# Designing a minibinder around an exposed phenylalanine

A phenylalanine projects from a helix of the target, an alkyl hydroperoxide reductase subunit C/thiol specific antioxidant domain-containing protein from a Planctomycetaceae bacterium. A 76-residue minibinder is modelled against it. All structures and binding outcomes here are computer predictions, not measurements.

Target sequence: MPFCRFASRIRRSAVVAFALAVLTVAGGADKPPIRSGRSIGQAVPSFYVRAVTGPLRNKSICYVCRNGSRPCVMVLFRNTGPALGKLLKEIDKVVDRNRAEGLRSFGVLISPDPGRAISPLQTMAFNQKVSLPLSVATDVVGSPSCQNIHRQAEVTVVLYRRMKVVGRFGFRSRELDDVGTRRVLVGIKQLLGESQN

Starting binder: SIERYAKIIEKVLGVTDEWDKNFLRQQLNEYGGALDDEAFIEFFRQFARYYYGSDDDDDDDERERQERRARRLLRQ

Predicted structure:
Amino acid sequence: MPFCRFASRIRRSAVVAFALAVLTVAGGADKPPIRSGRSIGQAVPSFYVRAVTGPLRNKSICYVCRNGSRPCVMVLFRNTGPALGKLLKEIDKVVDRNRAEGLRSFGVLISPDPGRAISPLQTMAFNQKVSLPLSVATDVVGSPSCQNIHRQAEVTVVLYRRMKVVGRFGFRSRELDDVGTRRVLVGIKQLLGESQN
Amino acid sequence: SIERYAKIIEKVLGVTDEWDKNFLRQQLNEYGGALDDEAFIEFFRQFARYYYGSDDDDDDDERERQERRARRLLRQ
Repeated sequence: MPFCRFASRIRRSAVVAFALAVLTVAGGADKPPIRSGRSIGQAVPSFYVRAVTGPLRNKSICYVCRNGSRPCVMVLFRNTGPALGKLLKEIDKVVDRNRAEGLRSFGVLISPDPGRAISPLQTMAFNQKVSLPLSVATDVVGSPSCQNIHRQAEVTVVLYRRMKVVGRFGFRSRELDDVGTRRVLVGIKQLLGESQN
Repeated sequence: SIERYAKIIEKVLGVTDEWDKNFLRQQLNEYGGALDDEAFIEFFRQFARYYYGSDDDDDDDERERQERRARRLLRQ
């Protein structure tokens, strides 16, 4: 007659195998967030873009220059898409509610060929009803000497005031989601809290 | 017609650059023959938002004036 100790060891081995299977199902940590944009406390360099939407459309402009010391949400991106449009729409709402506090925003599509980027940008802005000003620039704007955009970052959000970085977020391709959007919106509230002092 | 609608929008909103004129016609063409005057007014609001974006406090009044002007031109 097999003894309880022997059957107990077999059952413990089966439990260990089940636990290992559970660990393998739950295994694998999410990728760490990429660091995109200049570091916290660094200056935000001025740079020129070609405006696509808004009252300055078709002009070469510098939003960093125009916005001065104001608290700003700068969004740099390499492609258009539904998740980006949703993020930009949420930023629109926050800026509208906080315009009197000086909050401004702008978006820049960085591309090796900015001219070919205009049509998809127009389409996203129109279909998703994005109101904040959108623009195109060469991908040189992403270089370390300018905005220092991580090569894998599809979307980068830089929060700054007085032309210095106070927050940054980087999202790889398909990484931007509702959780990431909420993190950005929390960051904007923190940006506004600091500027009121 | 599409071209008549496009010219009303160009006149009322002051659309002068060729790439916005082309984009306007592309978007109107997606309606095809389904575009009537009420659908046009809704399209006009959407295109104005796209074209001007979010502006300072006077935008709502200007949008209303622009919409009234577009409606007048439709009746001609």

That phenylalanine, F126, meets F23 and Q27 from the binder's second helix and F43, Q46, F47 and Y50 from its third. Binder D20 and Y51 engage R57 in a target loop. Each mutant is compared with the parent sequence, meaning the best design so far.

## The F126 patch and its borders

Which binds more strongly, the parent sequence or a mutant with D20Y and F43Y?

The parent sequence is predicted to. Binder D20 forms a salt bridge with target R57 and a hydrogen bond with Q122, while binder F43 rests against target F126. The mutant cannot be placed reliably. Losing the charge pair is a plausible cost, though F43Y may contribute.

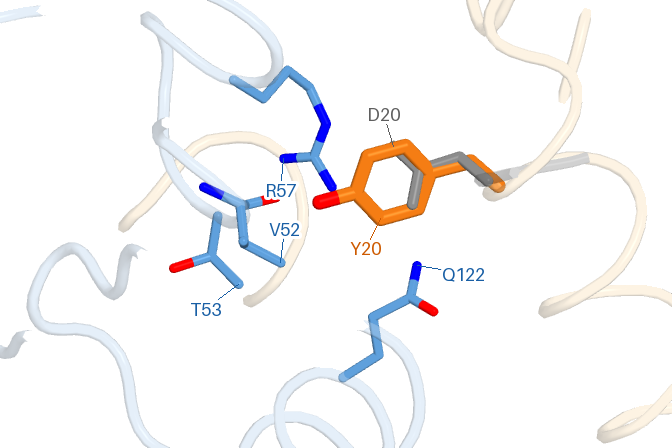
D20Y overlaid on the parent's pose near target V52, T53, R57 and Q122, with the old side chain gray, the new one orange and target residues blue. Dashes in these pictures mark polar contacts in a single prediction; some don't hold up in repeat predictions, and the text doesn't count them.

What's the verdict on F43V with G53S?

Unfavourable, with weaker predicted binding. Binder F43 contacts target F126, and binder G53, in a loop, grazes target S131. No dependable pose emerges for the mutant. Valine may be too short to reach F126, or serine may restrict the loop.

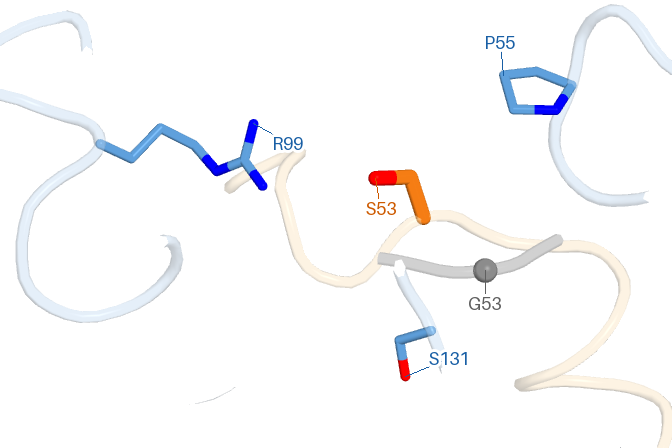
G53S overlaid on the parent's pose near target P55, R99 and S131.

True or false: relative to the parent sequence, Y50L with D55F would favor binding.

False; the pair is expected to disfavor it. Binder Y50 lies across target T53, Q122, A125 and F126 and hydrogen-bonds to Q122, whereas binder D55 only brushes target P55 and R99. The mutant's placement is uncertain. Leucine lacks tyrosine's ring and hydroxyl, making it the likelier, though unproven, cause.

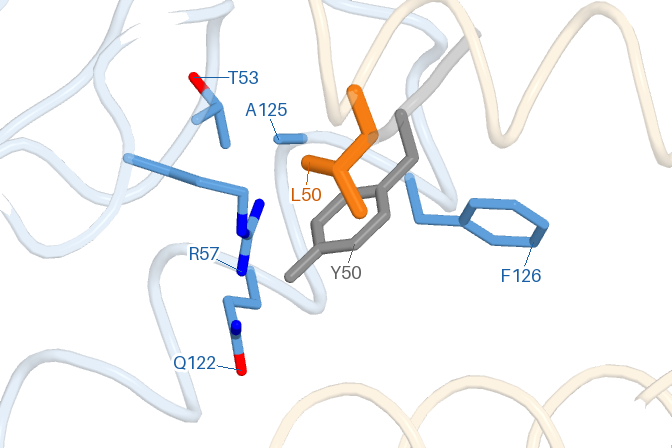
Y50L beside target T53, R57, Q122, A125 and F126.

Does Q46R with D56G weaken binding?

No, it strengthens predicted binding, and both replacements carry forward. Binder R46, like the glutamine before it, leans on target F126 and hydrogen-bonds to its backbone. In the binder's loop, G56 gives up the aspartate's faint contact with target R99. These contacts do not explain the gain.

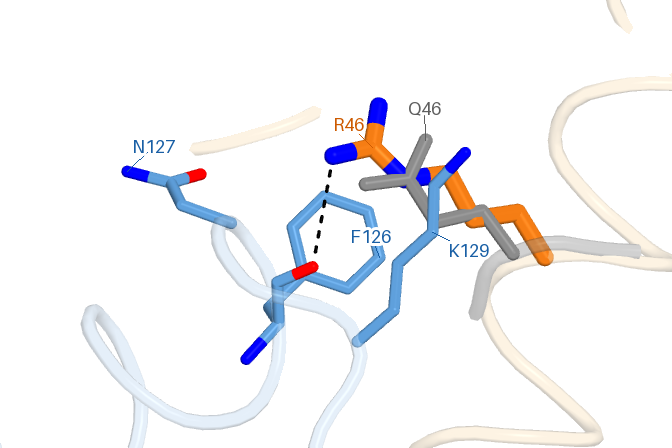
Q46R beside target F126, N127 and K129.

## The binder's aromatic face and flanking loops

Rank Y51F against the parent sequence: which binds more strongly?

The parent sequence does, in the model. Binder Y51, late in the third helix, lies against target R57 and uses its backbone to hydrogen-bond with target G54 and R57. Phenylalanine keeps the packing but loses those bonds. Since only a side-chain hydroxyl is removed, the effect is probably indirect, perhaps a small shift of the helix end.

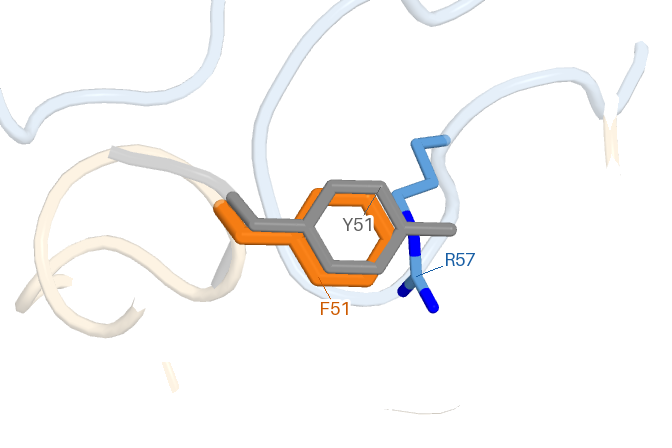
Y51F beside target R57.

What's the verdict on F23E?

Strongly unfavourable, with far weaker computed binding. Binder F23 nestles against Q122, T123 and F126 on the target helix, and the mutant finds no convincing fit. Glutamate removes the aromatic surface and would bury a charge, which probably costs more than this patch can repay.

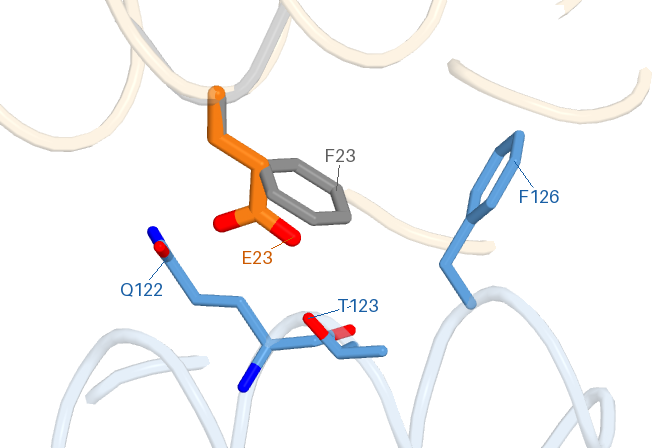
F23E overlaid on the parent's pose near target Q122, T123 and F126.

True or false: combining D17M, F23Q, F47L and Y51H would favor binding.

False; predicted binding falls sharply. In the parent sequence, D17 touches target N58, F23 and F47 meet target F126, and Y51 holds the target's R57 loop. The mutant has no trustworthy pose. Removing rings around F126 could account for much of the loss, but no replacement is isolated.

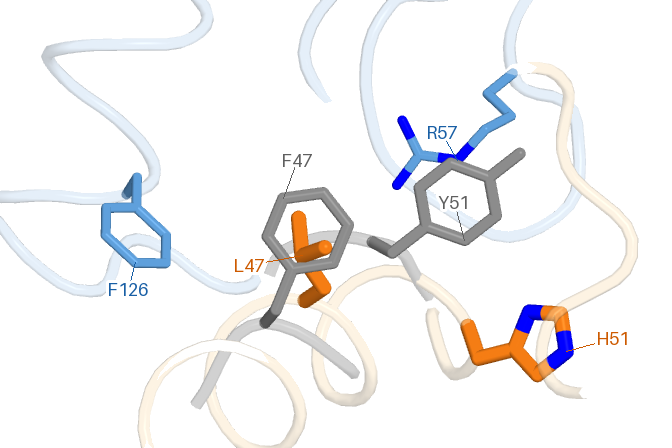
Y51H and F47L overlaid on the parent's pose near target R57 and F126.

Does the combination of R46M, Y50M, D55L and G56W weaken binding?

Yes, greatly, according to the prediction. Binder R46 and Y50 both press on target F126, binder D55 now rests on target P55, and binder G56 has no lasting partner. The mutant's contacts are uncertain. Methionine offers neither arginine's hydrogen-bond donors nor tyrosine's flat ring, and the hydrophobic loop replacements may also hurt.

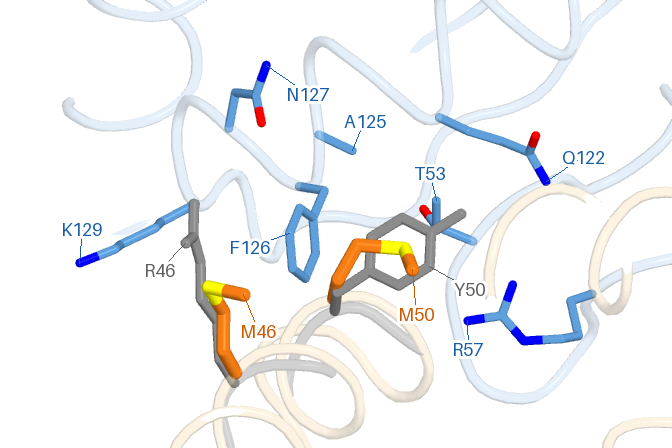
Y50M and R46M overlaid on the parent's pose near target residues including T53, Q122, A125 and F126.

Which binds more strongly, the parent sequence or a mutant with T16K, Q27M, Y52L and D55E?

The mutant appears stronger in the model and becomes the parent sequence. Binder M27 keeps the contact with target F126, and its nonpolar side chain may suit that ring better than glutamine does. Binder position 16 has no stable contact before or after. Binder L52 skims target R57, where tyrosine also skims G54 and P55, and binder E55 trades packing on target P55 for light contact with P55 and R99. Binder F43 also loosens from F126, so the source of the gain is unclear.

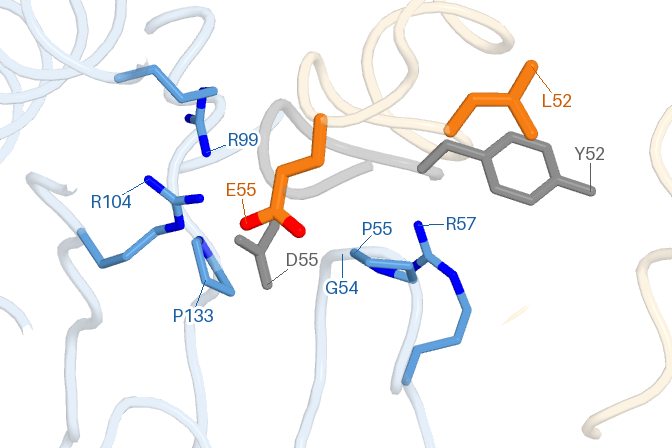
D55E and Y52L among target residues including G54, P55, R57 and R99.

What's the verdict on F43Y, Y50W, Y51I and E55K together?

Very unfavourable, with much weaker binding expected. Binder F43 and E55 touch the target lightly, but Y50 covers target T53, A125 and F126, and binder Y51 engages target R57. The mutant cannot be positioned with confidence. Tryptophan may crowd the site, or lysine may repel target R99.

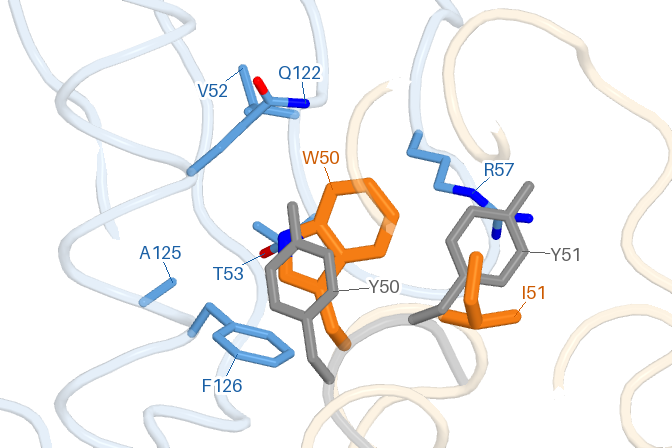
Y50W and Y51I beside target V52, T53, R57, Q122, A125 and F126.

True or false: relative to the parent sequence, F47Y would favor binding.

False; it is predicted to disfavor binding. Either ring at binder position 47 sits against target F126, so the contacts alone give no reason. The added hydroxyl may be poorly accommodated in nonpolar surroundings.

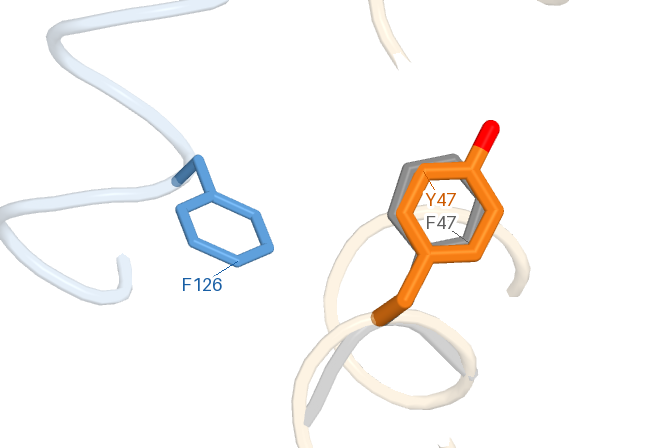
F47Y beside target F126.

## Across the second and third helices

Does W19L weaken binding?

No, modelled binding strengthens, and L19 joins the parent sequence. Binder W19, in the second helix, rests on target I118, whereas leucine only grazes target R50, N58, I118 and Q122. Hydrogen bonds from binder D20 to target Q122 and from binder R46 to the F126 backbone also disappear. The contacts do not account for the gain, though the smaller side chain may fit more easily.

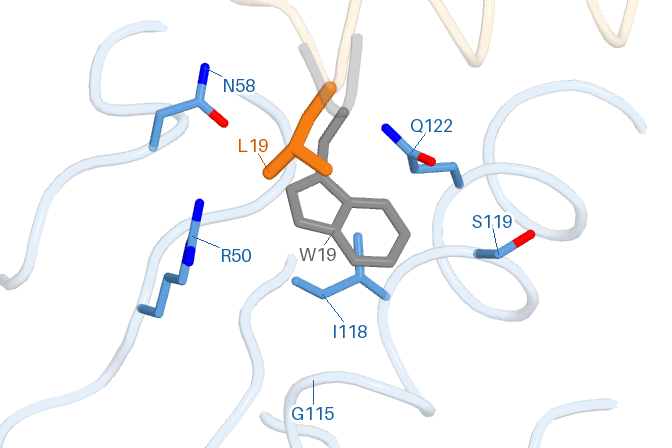
W19L among target residues including R50, N58, I118 and Q122.

Rank F47L with Y51W against the parent sequence: which binds more strongly?

The parent sequence, by a wide predicted margin. Its F47 meets target F126 and its Y51 engages target R57, while the mutant has no reliable pose. Leucine may cover F126 less well, and tryptophan may be too bulky beside R57, but their effects cannot be separated.

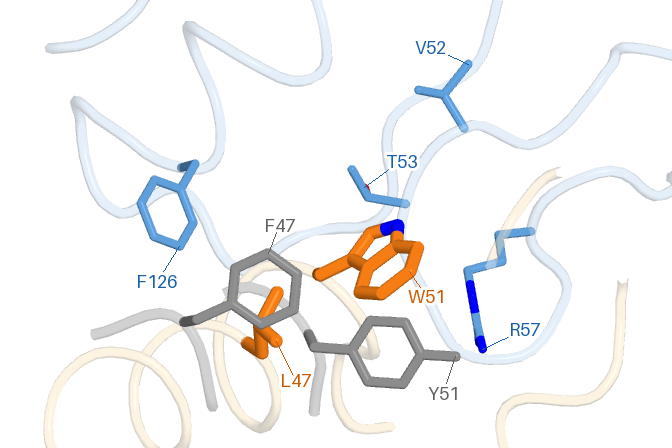
Y51W and F47L beside target V52, T53, R57 and F126.

What's the verdict on D17E, R46N, F47I and Y51E together?

Unfavourable, with a large drop in computed binding. Binder D17 and Y51 contact target N58 and R57, respectively. Binder R46 and F47 flank target F126, with R46 now hydrogen-bonding to the backbone of target N127. How the mutant sits is unclear, but it plausibly disturbs both patches at once.

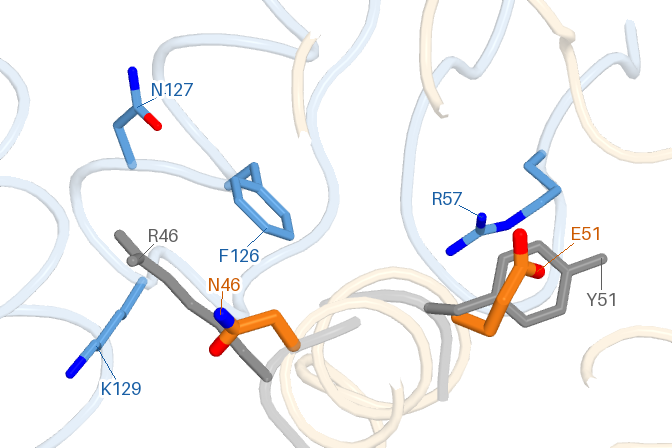
R46N and Y51E overlaid on the parent's pose near target R57, F126, N127 and K129.

True or false: Q26K with Y51A would favor binding.

True, in the prediction, and both replacements are kept. Binder Q26 only brushes target S119 and T123, whereas the longer lysine hydrogen-bonds to S119. Binder A51 retains the packing and backbone hydrogen bond with target R57, so these need no ring. Binder R49 gains contact with target K129, V130 and S131, including a hydrogen bond to S131, while binder Y50 leaves target A125 and F126. Either replacement could drive the improvement.

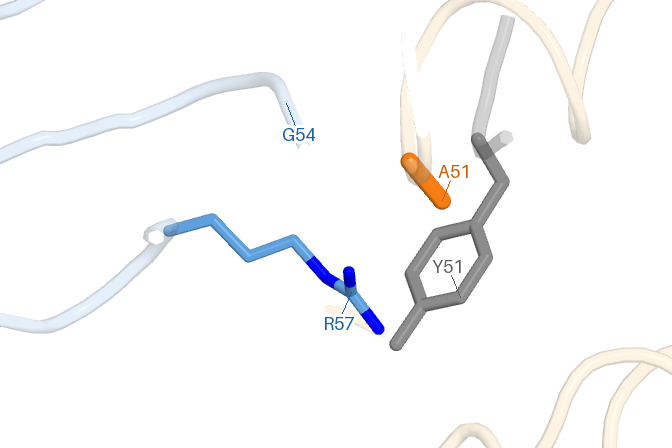
Y51A beside target G54 and R57.

Does F23G weaken binding?

Yes, predicted binding is far weaker. Binder F23 packs against target Q122, T123 and F126, while glycine scarcely reaches S119 and Q122. The binder shifts, and its R49 loses target K129, V130 and S131. Binder D17 gains a salt bridge with target R50, D20 a hydrogen bond with target Q122, and M27 packing with target T123, but these apparently cannot replace the ring.

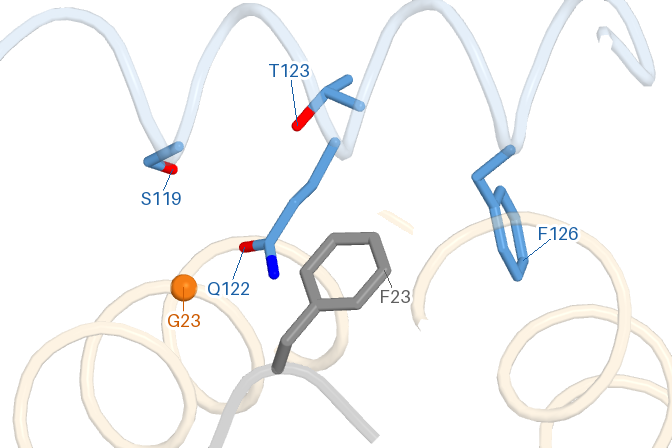
F23G beside target S119, Q122, T123 and F126.

## The whole interface

The best design carries T16K, W19L, Q26K, Q27M, Q46R, Y51A, Y52L, D55E and D56G. It is predicted to bind far better than the starting binder, with a confidently modelled interface.

Final sequence: SIERYAKIIEKVLGVKDELDKNFLRKMLNEYGGALDDEAFIEFFRRFARYALGSEGDDDDDERERQERRARRLLRQ

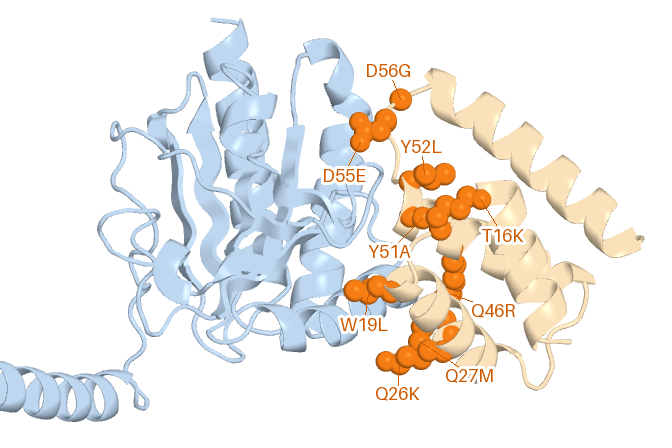
The final complex, with the target pale blue, the binder pale orange and side chains that differ from the start as orange spheres.

The predictions favor a largely nonpolar cradle for target F126, built from binder F23, M27, Y31, F43, R46 and F47. The clearest preferences are phenylalanine at 23, where glutamate and glycine are very costly, and phenylalanine over tyrosine at 47. Keeping binder D20, F43 and Y50 also looks prudent, though they are only replaced alongside other positions.

Around the cradle, the favored design supplies polar partners: binder D20 for target R57, D17 for target N58, K26 for target S119, E42 for target K129 and R49 for target S131. Leucine is preferred to tryptophan at binder position 19. At 51, the backbone hydrogen bond to target R57 seems to matter more than a ring, since tyrosine and alanine keep it and phenylalanine does not. Above all, the predictions argue against burying a charge or leaving a gap where binder F23 meets the target helix.